# Mutating a minibinder against Ycf3

The target is photosystem I assembly protein Ycf3 from Acaryochloris.

Target sequence: MPSDNFIDKAFSAMSDVVMKVIPTDQKSKDAFKYYRSGMAAQVDGNYAKALGNYTEALALEEDPFDKSYILYNMGLIFANNGDHEKALDYYHQSLELNPNLVQALYNTGVILHYKGEQAEEAAELDEAERFFDLAADFWKRAIKIAPNNYSEVQNWLKTTGRVGVG

Starting binder sequence: MKKVLSLKRKNGEKVEVFVEKKKDYYKLVIHFISPNGSIYRRSFKGAKELIKKAVREMAKEFEKLEKEYIVIKFNKNIGEID

Folding the sequences together gives this model.
């Protein structure tokens, strides 16, 4: 489906309108500027620029829940770039600030499941089971928060005998 | 936390606006989920009347977005911010 830039336009329009009504100090405005620039760069696939801007936004942001979403986006960049260890690290930092960020829980599970599959292909079956159990733990948490979103994961938990009903 | 505005598109894009009454202020949260999995989130703090005014102005912008884009679900629930 062709992109029509909806989210960026909506985000910009909503934030601009709110800032005309609600007094916002310069530090918060600067954090938002960097956050938006990071998102635009991430959409463009310019990950180095996205990470640089997110790092600036993170240094200025004071709300831990807002921080957690910046950290999650950084994790997503590393995951998409194949650096799973850094992705897991950023997801972990995000979840320390916001344990219920469902997208971080889900994507942590995705990486761990992939590691299980790699171990299985290498005939490292004990290690594969360890990764699959870890993935299941994160996915069960995500399903508990958002039970209507993860049907494929719910089916995998059921068919592999890992109790995932939430 | 009360969802006061929401919009959903067929490709999974969502825009949600929440208001939460705190002890001494109100919190306004704007939450966007993009199809690539990245999340746009921003929060604001303010007195009740400023938050209500901001929500009304955002509702006007939501109506413009609904007219410009194909939307499969659109909700407004701004009458009872207490």
């Amino acid at each position: 489906m062709p992109s029509d830039n909806f989210i960026d336009k909506a985000f910009s329009a909503m934030s601009d309108v709110v800032m005309k009504v609600i007094p916002t100090d310069q530090k918060s405005k600067d954090a938002f500027k960097y956050y938006r620039s990071g998102m635009a760069a991430q959409v463009d696939g310019n990950y180095a620029k996205a990470l640089g801007n997110y790092t600036e936004a993170l240094a200025l942001e004071e709300d831990p829940f807002d921080k957690s979403y910046i950290l999650y986006n950084m994790g997503l960049i590393f995951a998409n770039n194949g650096d799973h260890e850094k992705a897991l690290d950023y997801y972990h930092q995000s979840l320390e600030l916001n344990p219920n960020l469902v997208q971080a829980l889900y994507n942590t599970g995705v990486i761990l499941h992939y590691k299980g599959e790699q171990a299985e292909e290498a005939a490292e079956l004990d290690e594969a089971e360890r990764f699959f159990d870890l993935a299941a733990d994160f996915w069960k948490r995500a399903i508990k928060i958002a039970p209507n979103n993860y049907s494929e994961v719910q089916n995998w938990l059921k068919t592999t005998g890992r109790v995932g009903v939430g | 936390m009360k969802k006061v505005l929401s919009l959903k598109r067929k490709n999974g894009e969502k825009v949600e606006v929440f208001v939460e009454k705190k002890k001494d202020y109100y919190k306004l949260v704007i939450h966007f989920i993009s199809p690539n999995g990245s999340i746009y989130r921003r929060s604001f703090k303010g007195a009740k009347e400023l938050i209500k005014k901001a929500v009304r102005e955002m509702a006007k912008e939501f109506e413009k977005l609904e007219k410009e884009y194909i939307v499969i679900k659109f909700n407004k629930n701004i009458g009872e911010i207490d």

All structures and effects on binding here are a model's predictions, not measurements.

## Trial 1: S43N

Each trial is compared with the template, the best design so far. Binder S43, on strand 4, hydrogen-bonds to target D63 and D66. In your opinion, does S43N push predicted affinity up or down?

Result: Neither direction, it seems. Asparagine lets go of D63 but still bonds to D66, which may be enough.

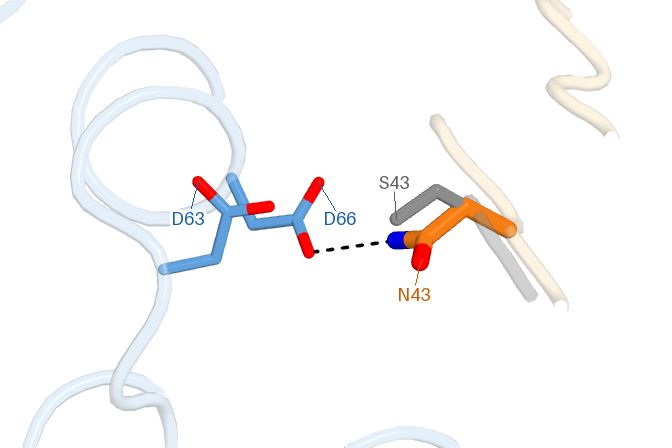
S43N beside target D63 and D66, with the old side chain gray, the new one orange and target residues blue. The close-ups each come from a single predicted structure, whose polar contacts are dashed; the discussion ignores those that don't recur across predictions.

## Trial 2: E61A

Binder E61, on the helix, lies against target M14 and V17. Would E61A disrupt predicted binding?

Result: No, binding looks undisturbed. Alanine only grazes target A13 and M14, while binder M58 shifts from target V18 to V17, perhaps covering for the missing side chain.

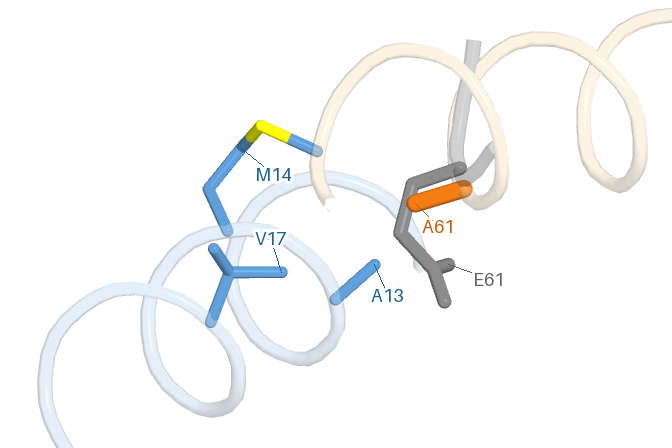
E61A with target A13, M14 and V17.

## Trial 3: S43T

Back at the serine that bonds to target D63 and D66, does the S43T variant lose predicted affinity?

Result: No, computed affinity is preserved. Threonine bonds to D66 through both side chain and backbone. This may offset the loss of its own bond to D63 and of binder K27's salt bridge to that residue.

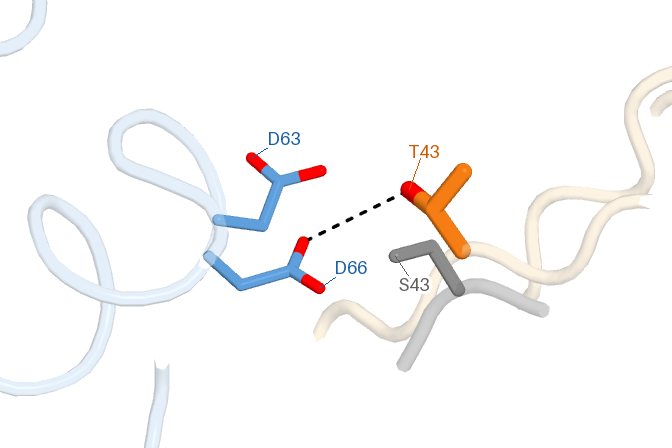
S43T with target D63 and D66.

## Trial 4: F44V

Binder F44, on strand 4, rests on target V18 and I22. In which direction, if any, does F44V move predicted binding?

Result: No directional change. Valine gives up V18 but retains I22, suggesting that a large ring is dispensable here.

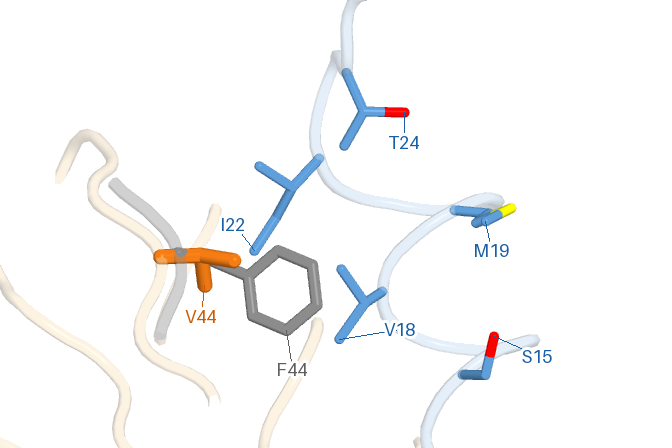
F44V with target V18, I22 and nearby residues.

## Trial 5: H31F

Binder H31, on strand 3, sits against target Y69. Briefly: H31F and predicted binding?

Result: The mutation improves it in the model and joins the template. Phenylalanine meets the same tyrosine, so the contacts alone do not explain the gain. A less polar ring may suit that aromatic surface better and cost less to remove from water.

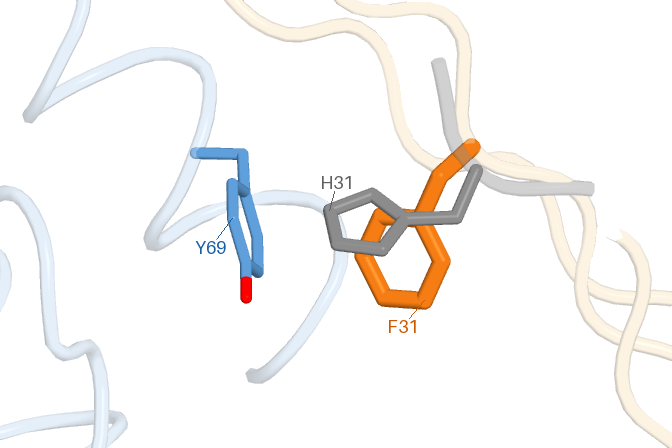
H31F with target Y69.

## Trial 6: A54E

Binder A54, on the helix, nestles against target V21 and I22. Does predicted binding rise after A54E?

Result: No, it falls, and alanine stays. Glutamate reaches both residues, but it probably fits poorly as a longer, polar group against a greasy surface. Elsewhere, binder L7 leaves target F6, and binder R9 loses its salt bridge to target D4.

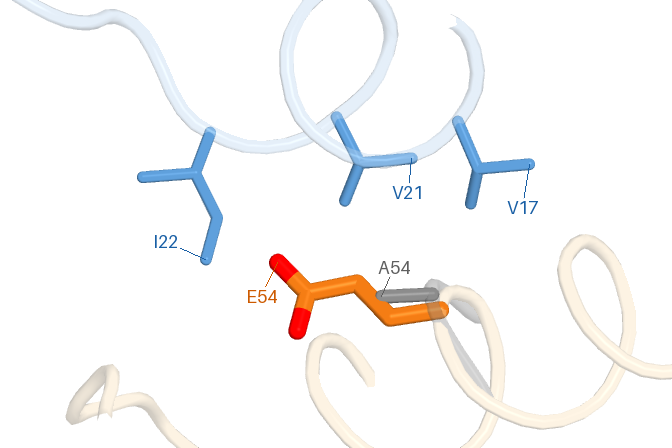
A54E with target V17, V21 and I22.

## Trial 7: A54Q

The same alanine, beside target V21 and I22, now becomes glutamine. Would you expect A54Q to push modelled affinity up or down?

Result: Down, so the template keeps A54. Glutamine holds V21 but not I22, and the binder shifts on the target, again breaking the L7 and R9 contacts just described. Since glutamine is uncharged, bulk or polarity is the likelier problem in both variants.

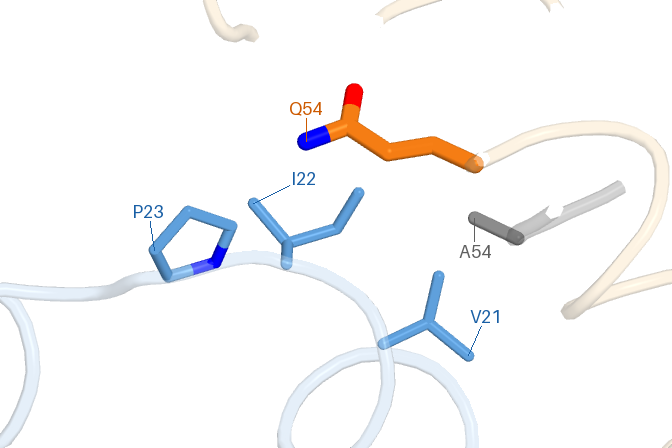
A54Q with target V21, I22 and P23.

## Trial 8: L65F

Binder L65, on the helix, touches target F6 and A10. Would L65F disrupt predicted binding?

Result: No, binding looks much the same. The ring keeps both partners and extends to target K9 and A13. There is apparently room for it, but the wider reach brings no clear benefit, and leucine stays.

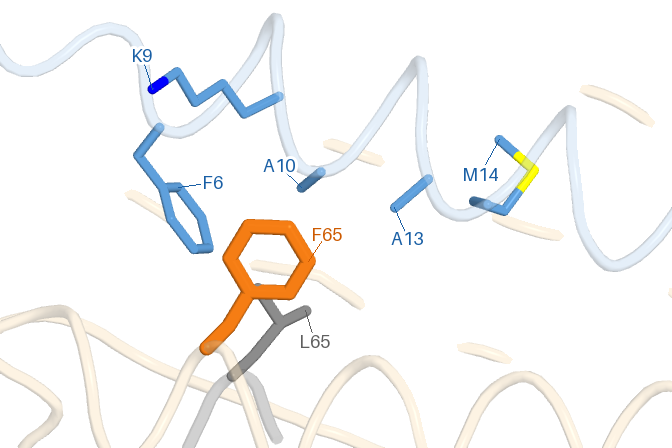
L65F with target F6, K9, A10, A13 and M14.

## Trial 9: R41P

Binder R41, on strand 4, forms salt bridges with target D63 and D66 and lies along target F65 and Y69. Does the R41P variant lose predicted affinity?

Result: No, computed affinity holds. Proline gives up the salt bridges but touches target Y35, F65 and Y69, while binder V29 and F31 also reach F65. Nonpolar contact may make up for the lost charge pairs.

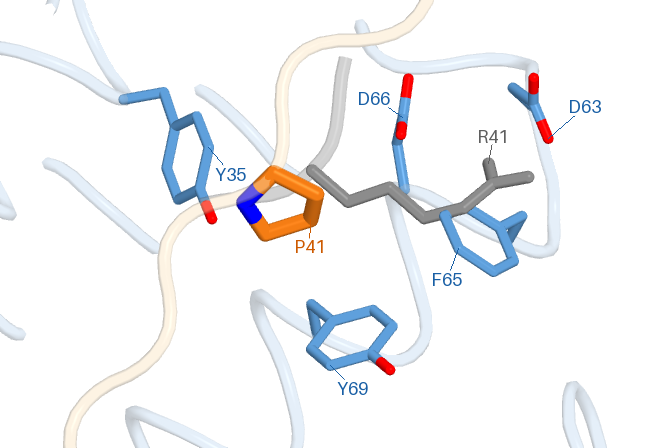
R41P with target Y35, D63, F65, D66 and Y69.

## Trial 10: R42L

Binder R42, on strand 4, leans on target F32. Which way, if at all, does predicted binding go with R42L?

Result: Upward, by a large margin, and R42L enters the template alongside H31F. Leucine contacts target F11 and Y35 as well as F32. This aromatic cluster probably favors a compact hydrophobic side chain over a charged one that is costly to bury. The gain comes even though binder I39 loses its backbone hydrogen bond to target Y35.

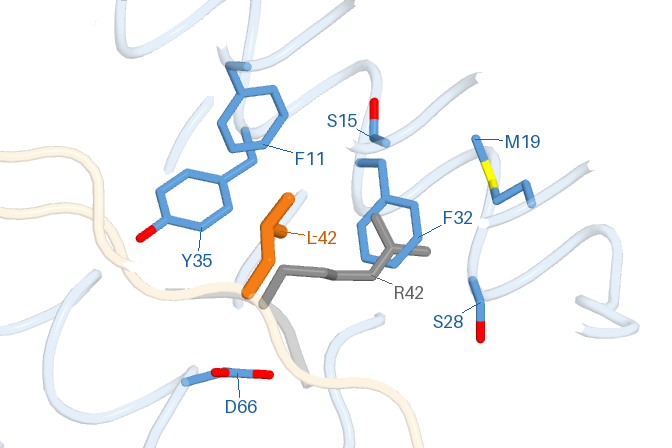
R42L with target F11, F32, Y35 and nearby residues.

## Trial 11: Y69F

The binder's own Y69, in a loop, touches target D4 and F6. In brief, what does Y69F do to predicted binding?

Result: It has no clear effect. Phenylalanine keeps both contacts and adds target K9, so the hydroxyl seems to contribute little.

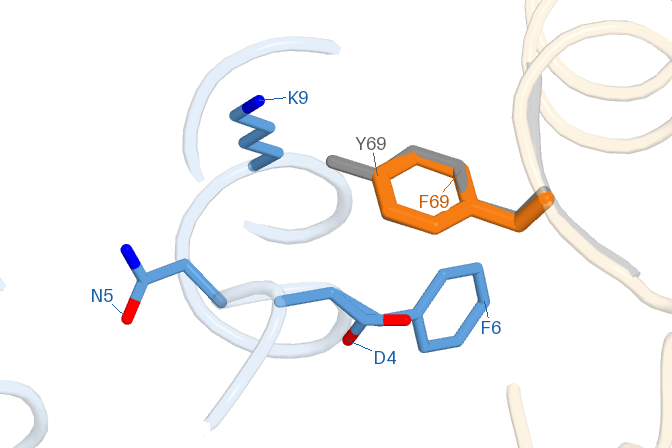
Binder Y69F with target D4, N5, F6 and K9.

## Trial 12: L28K

Binder L28, on strand 3, meets target V18. Does modelled binding rise after L28K?

Result: No, it falls, and leucine is retained. Lysine only brushes target V18 and I22, and binder M58 also slips off V18. Similar losses are tolerated with E61A, so the likelier cause is a charge placed in hydrophobic surroundings.

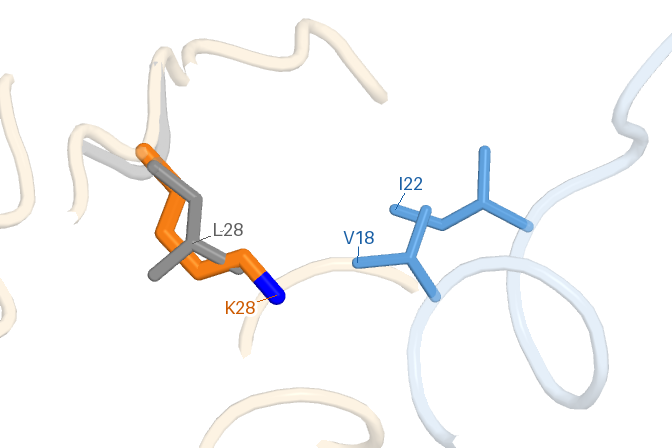
L28K with target V18 and I22.

## Trial 13: G46A

Binder G46, on strand 4, has no consistent contact with the target. What is your view: does G46A move predicted affinity up or down?

Result: Neither, it appears. The added methyl group reaches target I22, but that contact is presumably too small to matter.

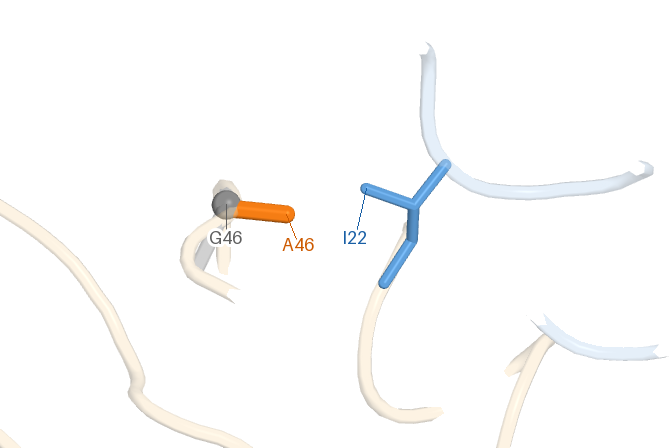
G46A with target I22.

## Trial 14: S43E

In the current template, binder S43 hydrogen-bonds to target D63 and D66, with a backbone bond to D66 as well. Would S43E disrupt predicted binding?

Result: Yes, computed binding is weakened, so serine stays. The hydrogen bonds vanish, glutamate places its negative charge near D63, and binder K27 loses its salt bridge there. S43T loses that bridge without penalty, which points to repulsion and the missing D66 bonds as the probable causes.

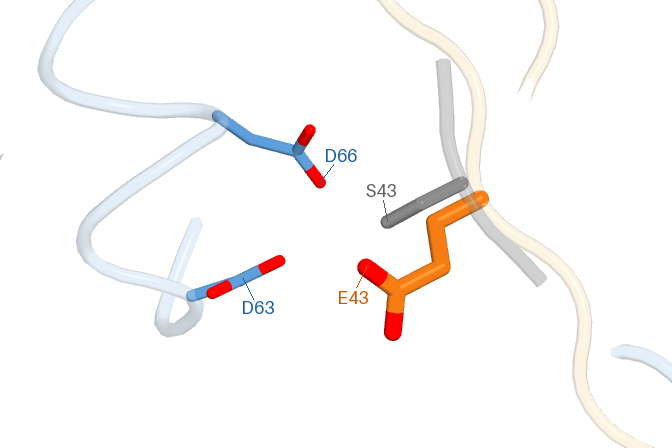
S43E with target D63 and D66.

## Trial 15: F44H

Binder F44 now rests on target V18 and F32. Does the F44H variant lose predicted affinity?

Result: No, it is preserved in the model. Histidine keeps both partners. Together with F44V, this suggests a position tolerant of changes in size and polarity.

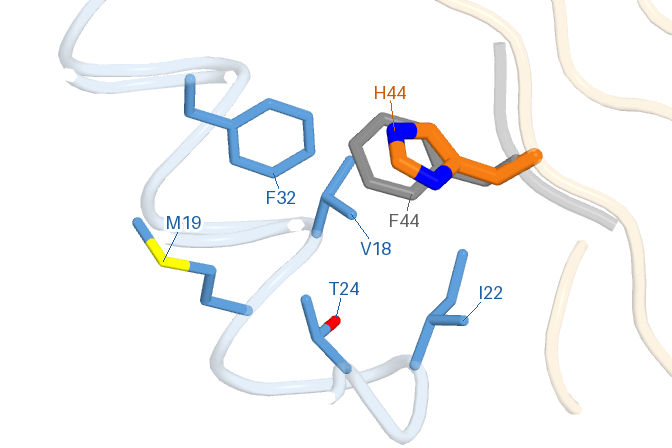
F44H with target V18, F32 and nearby residues.

## Trial 16: I39L

Binder I39, on strand 4, touches target Y69 and Q103, and its backbone hydrogen-bonds to target N73. In which direction, if any, does I39L shift predicted binding?

Result: No appreciable shift, so the template stands. Leucine keeps these contacts and adds target Y72. The two similarly sized hydrophobic side chains seem interchangeable here.

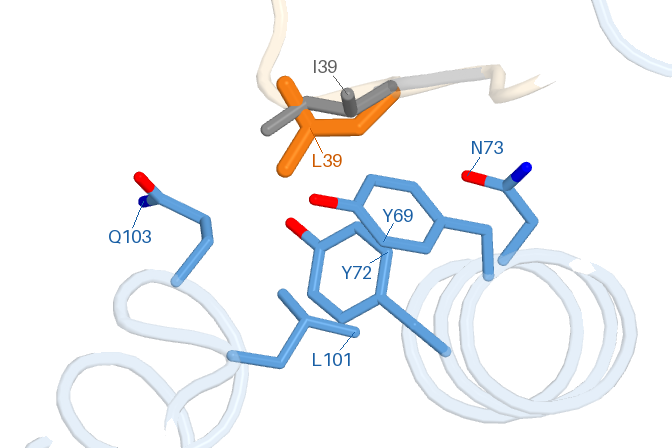
I39L with target Y69, Y72, N73, L101 and Q103.

## The resulting design

The best design is H31F+R42L. It is predicted to bind far better than the starting design, and its interface is modelled with confidence.

Final binder sequence: MKKVLSLKRKNGEKVEVFVEKKKDYYKLVIFFISPNGSIYRLSFKGAKELIKKAVREMAKEFEKLEKEYIVIKFNKNIGEID

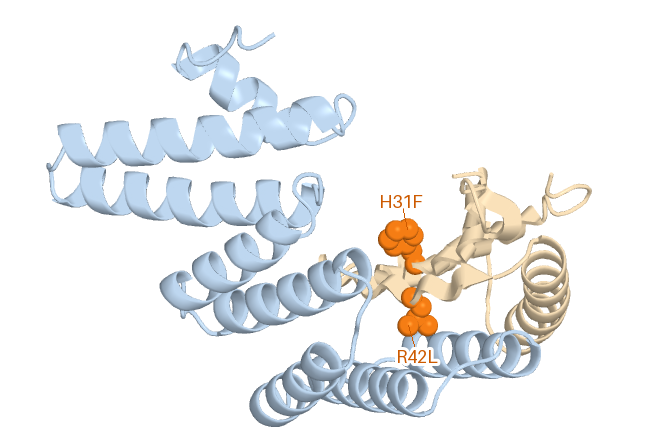
The final complex, with the target pale blue, the binder pale orange and the H31F and R42L side chains as orange spheres.

## What Ycf3 wants from a binder

The predictions favor hydrophobic side chains against the target's aromatic surfaces: above all leucine at binder position 42, among target F11, F32 and Y35, and also phenylalanine at 31, against target Y69. Binder F32, never mutated here, covers target I7, A10, F11 and M14. Facing target V18, V21 and I22, the predictions prefer leucine at binder position 28 and a small alanine at 54.

Beside target D63 and D66, binder position 43 does best in the model with a neutral hydrogen-bond donor such as serine, threonine or asparagine. Binder G37 and I39 add backbone bonds to target Y72 and N73. Binder positions 39, 41, 44, 46, 61, 65 and 69 accept the mutations tried without a predicted gain, so extra contacts alone are no guarantee of improvement.

The predictions argue against lysine at binder position 28, long polar side chains at 54, arginine at 42 and a negative charge at 43.